Mutating a minibinder against a LuxR family protein

The target is a regulatory LuxR family protein from Bacillaceae, possibly a single domain of it. The site is a largely helical surface that mixes nonpolar side chains with polar and charged ones.

Target sequence: MTVTATKFNKHQIYGILKNYHWMVKEIQRIDHYLSETDFRGAAQYGIEATLPKAQGVVGKALENEVIRRVNKSKRLQKYIEEVNFINERIPSITDEKEKVVLDCLLDGMSLTGISKHMGISRMQITTIRDDVVDKLARD

Starting binder, 84 residues long: NTYKLIIALLKVLFVFNPRSARRIYESTRRNLRAARRRLRELEERGDEDDEEEIKRLRELIEALEEIIKNYEEIERRRRRRRRQ

Computed backbone of the complex, before any changes:
């Protein structure tokens, strides 16, 4: 069975859009840290790739590193769920202006910055964002 | 349940750091092969003292298979979208 995305209400979605850019950065930072740790442990685990039985821990190294970091931080788990929620629903946004506004929000741009970028009023950007949020809140 | 978090993380990494997602996927495949080999050895021995380890190995294998299945499905859907 595949992983099911968590549903969020409109208030939560506004927050997710505001925070998306840095949540991705934080996930990437943790991933980099785990990869660096895994690199040092990979020298230790090189034997395991061929002969796991001496340690009885096939898959435990991978599971332990990822799970330990994720389980220690409910914050990180929340970020992963929220980013996946958005990523899975991006294809449902088909209106061209909405796609551009969404892309800008996900890049961490302010509404003022988006207004300057697109050459349309901040009020209109807000309206487009609200329409996007309405669509993301639907299935 | 523990492996659901790994699947969710792989979904994010597939988008933002596909090399890392690929490395985790390849490691998962290696671990699956090793776990299947170990399970076969224990089942062939038929030692009742090994039944708890056999149970844990079967659960691990199912979780690793689930991770691999989800990764490959994500990769397949990405290729289909690129053609459209």
């Amino acid at each position: 069975m595949t992983v099911t995305a968590t549903k969020f209400n409109k208030h939560q979605i506004y927050g997710i859009l505001k925070n998306y850019h840095w949540m991705v950065k934080e996930i990437q930072r943790i991933d980099h840290y785990l990869s660096e740790t895994d690199f040092r442990g990979a020298a230790q685990y090189g034997i395991e790739a061929t002969l796991p039985k001496a340690q009885g821990v096939v898959g435990k190294a991978l599971e332990n590193e990822v799970i330990r970091r994720v389980n220690k931080s409910k914050r990180l788990q929340k970020y992963i769920e929220e980013v996946n929620f958005i990523n899975e629903r991006i294809p449902s946004i088909t209106d061209e202006k909405e796609k551009v506004v969404l892309d800008c929000l996900l890049d961490g741009m302010s509404l003022t910055g988006i207004s300057k970028h697109m050459g349309i009023s901040r009020m209109q950007i807000t309206t487009i964002r609200d329409d996007v949020v309405d669509k993301l809140a639907r299935d | 349940n523990t492996y659901k978090l790994i699947i969710a993380l792989l979904k994010v990494l597939f988008v933002f750091n596909p090399r890392s997602a690929r490395r985790i996927y390849e490691s998962t495949r290696r671990n699956l092969r090793a776990a299947r080999r170990r399970l076969r050895e224990l089942e062939e021995r038929g030692d009742e003292d090994d039944e708890e380890e056999i149970k844990r190995l079967r659960e691990l294998i199912e979780a690793l298979e689930e991770i691999i299945k989800n990764y490959e499905e994500i990769e397949r859907r990405r290729r289909r979208r690129r053609r459209q």

Every structure and binding outcome here comes from prediction, and nothing has been measured.

The binder has three helices, and the first makes most of the contacts. It lies against the target's nonpolar Ile27, Ile67, Ile80 and Val83, and also meets its Tyr20, Gln28, Asp31, Asn84 and Glu88. Each design adds two mutations to the baseline, meaning the best design so far. Mutated residues always belong to the binder.

The first design changes Phe16 to Ser and Thr28 to Val. Phe16 rests against target Tyr20, Val24 and Gln28, with a backbone hydrogen bond to Gln28, while Thr28 grazes target Leu62. The variant shows greatly reduced predicted binding. It cannot be placed reliably on the target. Serine may be too short to reach the partners of Phe16, though Val28 could share the blame.

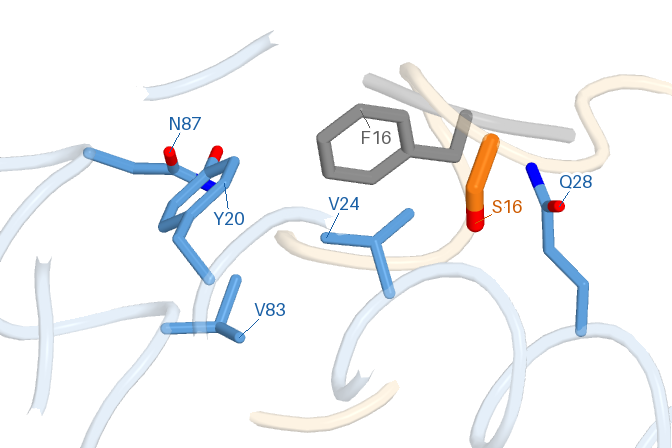
Phe16 to Ser near target Tyr20, Val24 and Gln28, with the old side chain gray, the new one orange and target residues blue. Each close-up shows one of several predicted models, with close polar atoms joined by dashes; the discussion ignores those that don't recur across predictions.

The next design changes Leu5 to Ile and Leu9 to Lys, both in the first helix, where they contact target Gln77 and Ile80 respectively. Predicted affinity drops sharply, and no dependable binding arrangement emerges. Burying a charge beside a nonpolar residue is costly, which makes lysine the likelier cause.

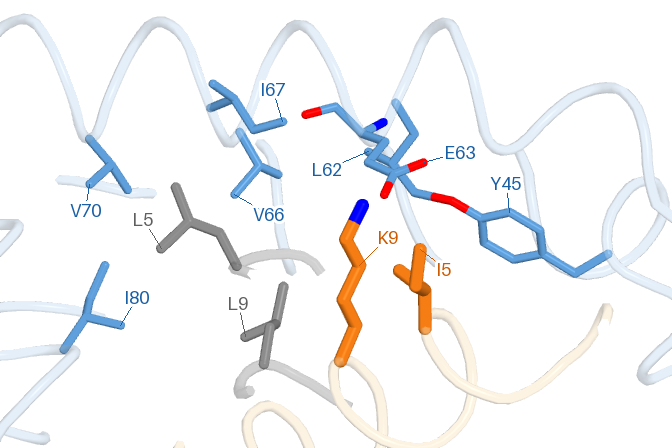
Leu9 to Lys and Leu5 to Ile, with target Val66, Ile67, Val70 and Ile80.

Val15 to Thr comes with Ser27 to Ile. Val15 brushes target Asn87, and Ser27, in the second helix, has no consistent partner. Given these mutations, binding is expected to diminish. The binder's placement becomes uncertain, and the sparse original contacts do not explain why.

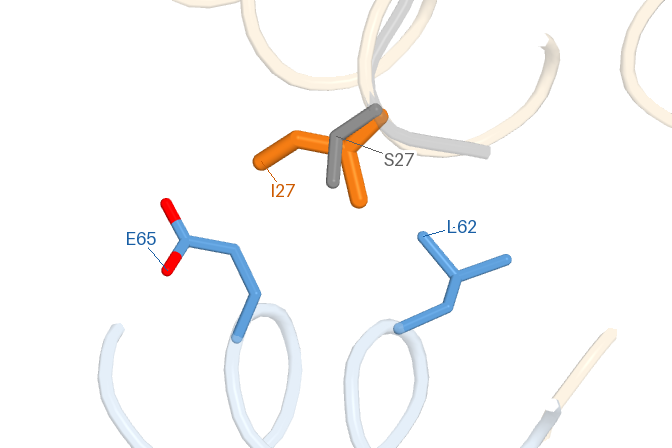
Ser27 to Ile, with target Leu62 and Glu65.

Now Leu5 goes to Phe and Arg23 to Lys. Leu5 lies against target Gln77, and Arg23 hydrogen bonds to target Ser35. Computed binding afterward is about the same. Phe5 reaches target Asn71, Gln77 and Ile80, and the shifted binder brings its Ile24 against target Gly41 and Tyr45, but Lys23 loses the hydrogen bond. Gains and losses may cancel, and the starting design remains the baseline.

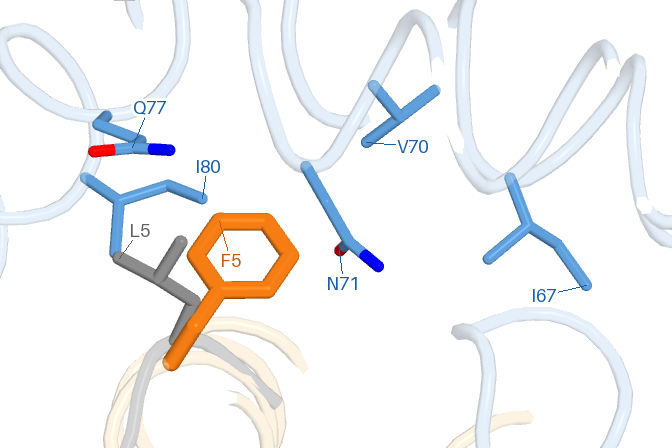
Leu5 to Phe, with target Asn71, Gln77 and Ile80.

Val15 to Thr returns, paired with Asn70 to His in the third helix. Val15 lightly touches target Asn87, and Asn70 skims target Met1 and Val3. With this pair, predicted binding weakens, again without a reliable placement. Two setbacks now share Thr15, suggesting that a hydroxyl suits this spot less than a methyl, although the mutation is never tested alone.

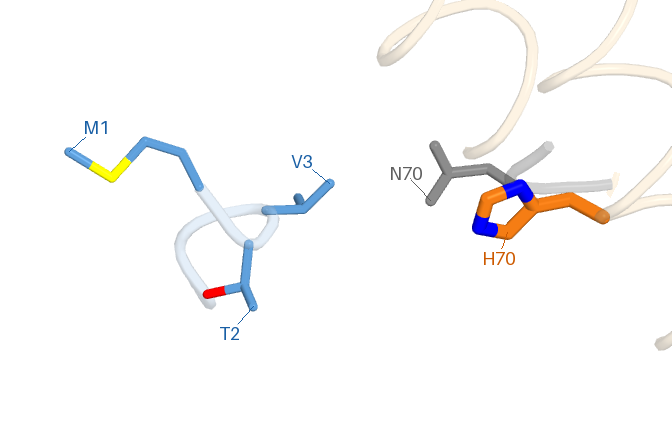
Asn70 to His, with target Met1, Thr2 and Val3.

Another design changes Thr2 to Pro and Leu9 to Phe. Thr2, just ahead of the first helix, contacts target Glu63 and Ile67, while Leu9 meets target Ile80. This variant shows improved predicted binding and becomes the baseline. Pro2 only grazes Ile67, but Phe9 spans target Ile27, Ile30, Val66 and Ile80, plausibly burying more nonpolar surface. The binder also shifts, its Asn17 gaining a hydrogen bond to target Gln28 and its Val12 leaving Ile80. Either mutation could be responsible.

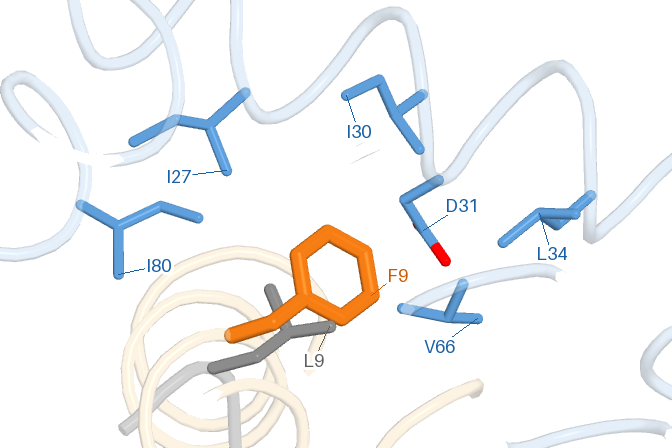
Leu9 to Phe, with target Ile27, Ile30, Val66 and Ile80.

On this baseline, Ile6 goes to Leu and Phe9 to Ile. Ile6 skims target Val66, and Phe9 occupies the nonpolar patch just described. Predicted affinity goes down. Leu6 gains target Leu62 and Ile67, but Ile9 reaches only target Val66 and Val70, and the hydrogen bond from binder Asn17 to Gln28 disappears. Isoleucine branches close to the backbone, a shape that may fit this patch poorly.

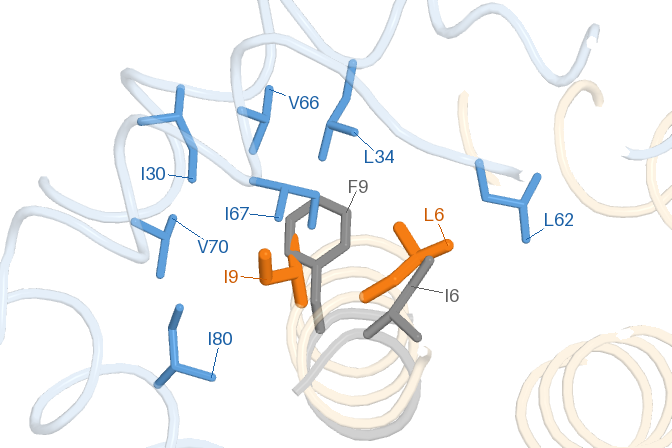
Phe9 to Ile and Ile6 to Leu, with target Leu62, Val66, Ile67 and Val70.

Next come Tyr3 to His and Asn31 to Trp. Tyr3 leans on target Glu63, while Asn31 brushes target Ile47, Glu48 and Leu51. Given both changes, weaker binding is expected. Trp31 finds target Ala61, but His3 has no lasting contact, and binder Asn17 again loses target Gln28. The smaller histidine or the bulky tryptophan may move the binder into a less favorable position.

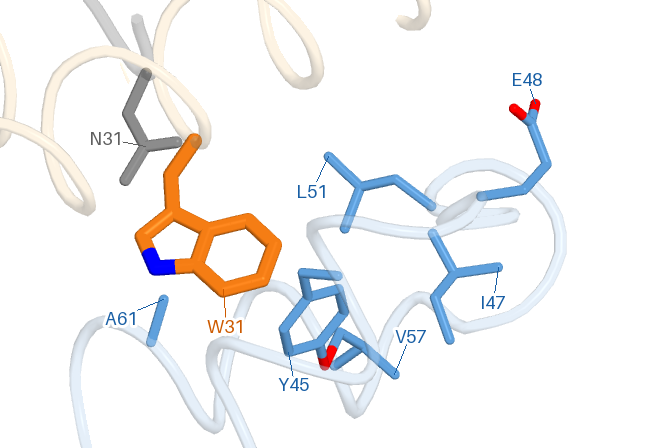
Asn31 to Trp, with target Ile47, Glu48, Leu51 and Ala61.

Arg30 to Glu is paired with Glu53 to His. Arg30, in the second helix, forms a salt bridge with target Glu48, and Glu53, in the third, has no regular partner. Modelled binding afterward is about the same, so the baseline stays. Neither new residue holds a contact, which suggests that the salt bridge contributes little, as is common for charge pairs exposed to water.

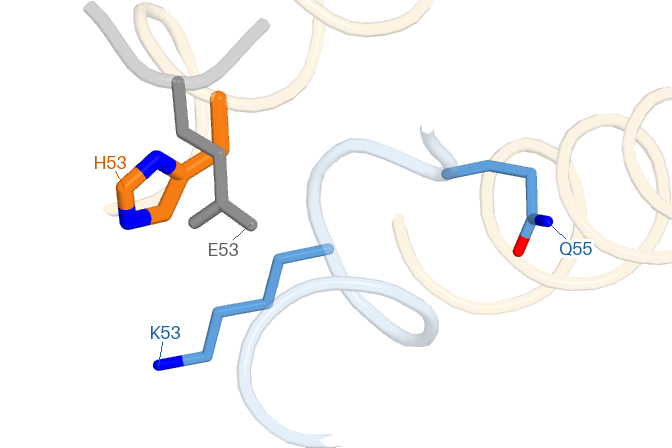
Glu53 to His, with target Lys53 and Gln55.

The following design changes Tyr3 to Lys and Arg23 to Trp. Tyr3 contacts target Glu63, while Arg23 has no stable partner in this baseline. With these mutations, predicted binding weakens greatly, and no trustworthy placement is found. Both replacements of Tyr3 accompany losses, hinting that its large ring is useful, but both designs also introduce a tryptophan elsewhere.

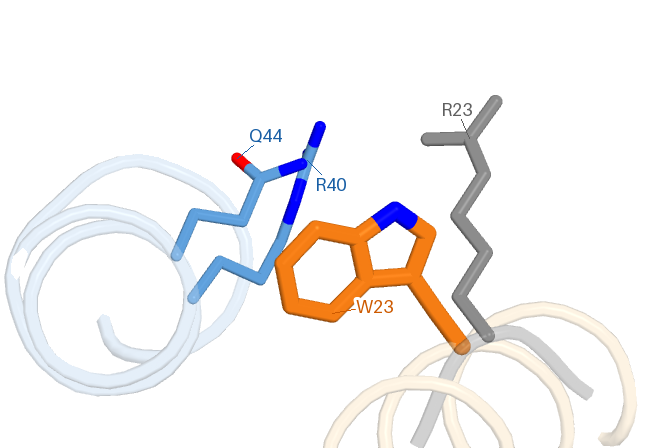
Arg23 to Trp, with target Arg40 and Gln44.

Leu5 to Gln and Phe16 to Asn alter opposite ends of the first helix. Leu5 now touches target Val70, and Phe16 covers target Tyr20, Val24 and Gln28. The variant shows greatly improved predicted binding, and both mutations join the baseline. Asn16 hydrogen bonds to target Tyr20 and Asn87 while keeping the Val24 contact and the backbone bond to Gln28. Gln5 lies against target Gln77, and binder Val12 and Val15 settle onto target Ile80 and Asn87 respectively. An amide can both donate and accept hydrogen bonds, so Asn16 may satisfy polar groups that phenylalanine cannot and serine is too short to bridge. Gln5 may contribute too.

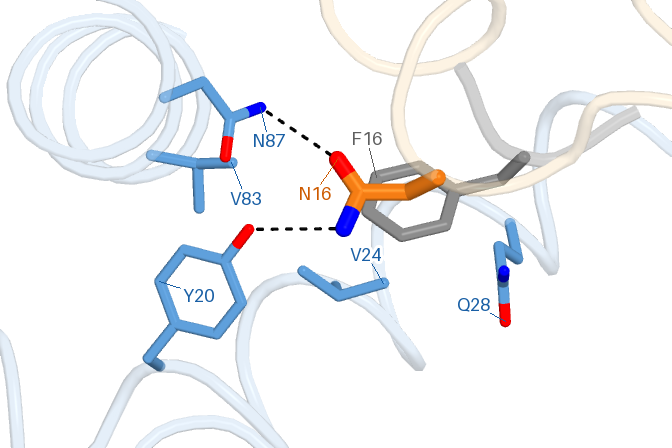
Phe16 to Asn, with target Tyr20, Val24, Gln28 and Asn87.

Phe9 to Ile is then combined with Arg81 to Lys. Phe9 contacts target Ile27, Ile30, Val66, Val70 and Ile80, and Arg81 sits near the like charge of target Lys99. Predicted affinity falls steeply. Lys81 forms a salt bridge with target Asp103, but Ile9 keeps only Val70 and Ile80, and binder Gln5, Ile6 and Val12 all lose packing. Isoleucine again seems to seat the first helix poorly.

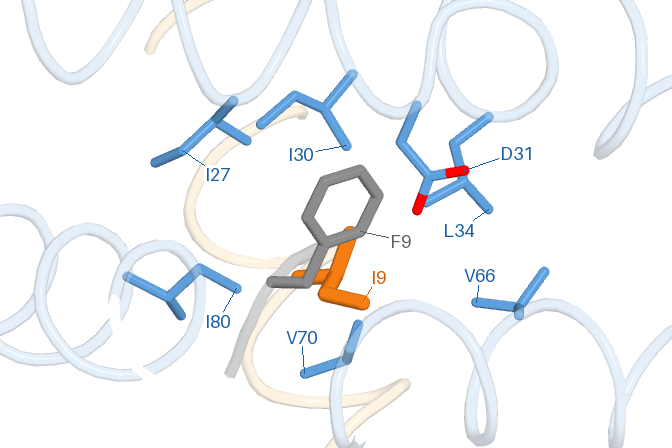
Phe9 to Ile, with target Ile27, Ile30, Val66, Val70 and Ile80.

Val12 to Ile and Leu13 to Pro change neighbors in the first helix. Val12 nestles among target Ile27, Ile80 and Val83, and Leu13 meets target Asp31. Given this pair, binding is expected to be much diminished. The binder has no well-defined position. Proline lacks the backbone hydrogen a helix needs and probably distorts this one, although Ile12 might also crowd its surroundings.

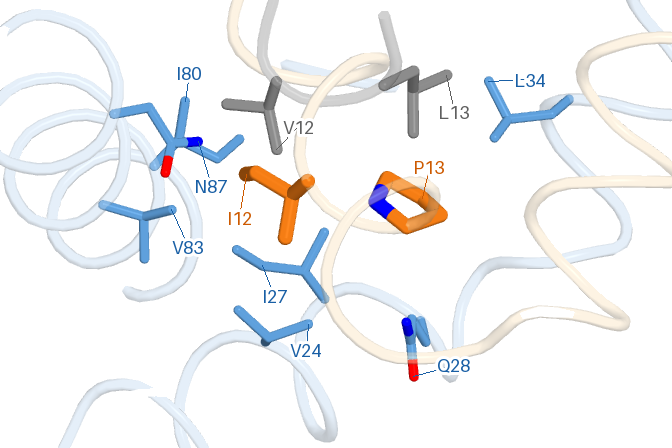
Val12 to Ile and Leu13 to Pro, with target Ile27, Gln28, Ile80 and Val83.

Elsewhere, Ala35 goes to Arg and Arg77 to Pro. Ala35 touches target Val58, while Arg77 has no persistent contact. Computed binding afterward is about the same, and neither mutation is kept. Arg35 only skims target Ala54 and Glu63, and Pro77 stays unengaged. Proline is presumably tolerated here because it sits late in the third helix, outside the main interface.

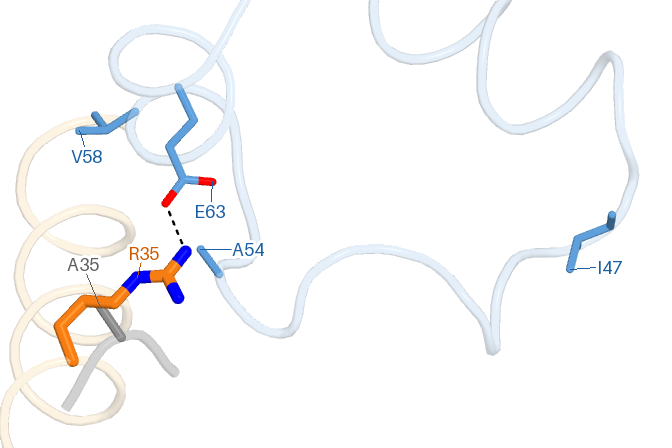
Ala35 to Arg, with target Ala54, Val58 and Glu63.

Phe9 to Leu comes with Ala34 to Arg. Phe9 spans the target's nonpolar patch, and Ala34 has no consistent partner. With these changes, predicted binding holds roughly steady, and the baseline stands. Leu9 contacts only target Ile80, and Arg34 finds no partner. The contacts do not explain this tolerance, which cautions against crediting the earlier gain to Phe9 alone.

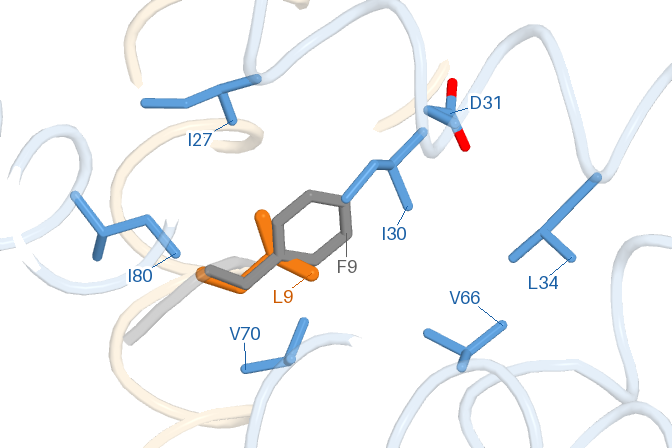
Phe9 to Leu, with target Ile27, Val66, Val70 and Ile80.

Another design changes Ile6 to Glu and Lys11 to Ala. Ile6 rests on target Val66 and Ile67, and Lys11 forms a salt bridge with target Glu88. The variant shows reduced predicted binding. Glu6 hydrogen bonds to target Asn71 and Ala11 touches target Val3, apparently too little to repay the lost nonpolar packing and charge pairing.

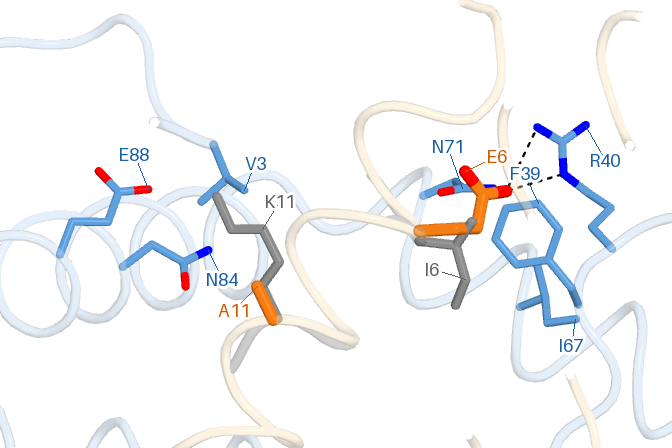
Ile6 to Glu and Lys11 to Ala, with target Val3, Ile67, Asn71 and Glu88.

Phe9 to Asn is paired with Ile67 to Leu. Phe9 sits in the nonpolar patch, and the binder's Ile67 grazes target Leu62. Predicted affinity drops sharply, leaving no credible placement. The amide is the likely cause, since it would give up hydrogen bonds to water among side chains that mostly cannot replace them.

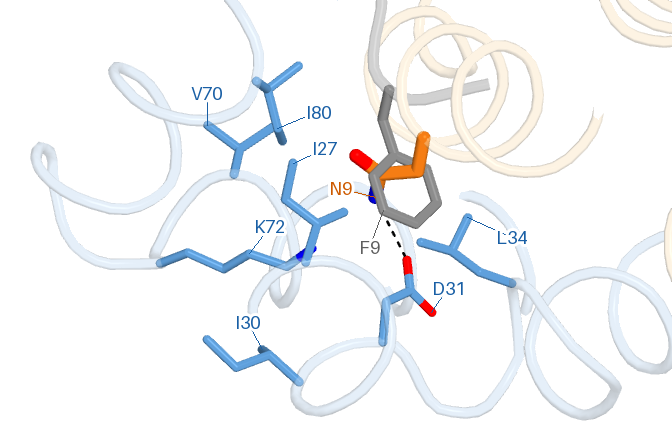
Phe9 to Asn, with target Ile27, Ile30, Val70 and Ile80.

Next, Phe9 goes to Met and Ser20 to Arg. Phe9 contacts target Ile27, Ile30, Val66, Val70 and Ile80, while Ser20, in the second helix, hydrogen bonds to target Asp31. Given these mutations, binding is expected to improve, and the design becomes the baseline. Met9 keeps most of the patch, exchanging Ile30 for Asp31. Arg20 forms a salt bridge with Asp31 and a hydrogen bond to target Ser35. Binder Pro2 gains a backbone hydrogen bond to target Asn71, while binder Asn17 loses its bond to Asp31. Flexible nonpolar packing and the new charge pair could both help, and their effects cannot be separated.

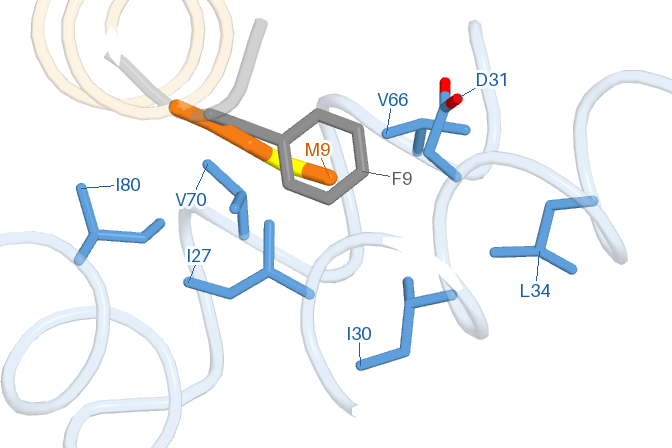
Phe9 to Met, with target Ile27, Asp31, Val66, Val70 and Ile80.

That design is the best overall, with a confidently modelled interface and far better predicted binding than the start. It carries Thr2 to Pro, Leu5 to Gln, Leu9 to Met, Phe16 to Asn and Ser20 to Arg.

Final sequence: NPYKQIIAMLKVLFVNNPRRARRIYESTRRNLRAARRRLRELEERGDEDDEEEIKRLRELIEALEEIIKNYEEIERRRRRRRRQ

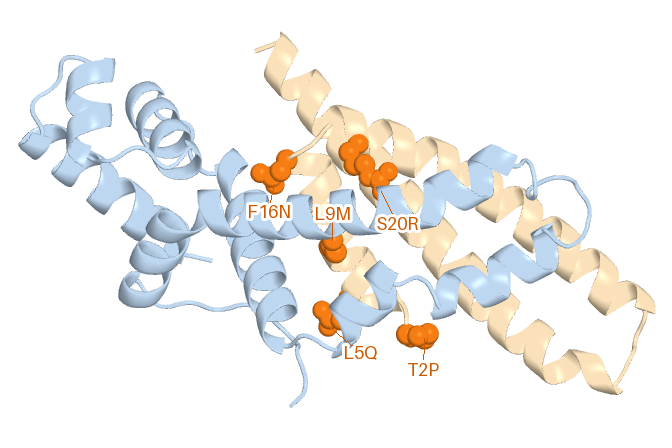
The whole final complex, with the target pale blue, the binder pale orange and side chains that differ from the start as orange spheres.

The predictions favor an intact first helix with a nonpolar center. Binder position 9 suits methionine, phenylalanine or leucine, facing the target patch around Ile27, Val66, Val70 and Ile80. Binder Val12 extends that packing to target Val83, while Tyr3 and Ile6 cover target Ile67. Valine is favored at position 15, and binder Leu57 and Leu60 add support against target Val58.

Around this center, the predictions favor polar side chains with specific partners: Asn16 for target Tyr20 and Asn87, Arg20 for target Asp31 and Ser35, Lys11 for target Glu88, and Gln5 beside target Gln77. They disfavor lysine, asparagine or isoleucine at binder position 9, proline at 13, serine at 16, threonine at 15, glutamate at 6, and histidine or lysine at 3. Because the mutations come in pairs, each preference is an inference, best supported where it recurs with different partners.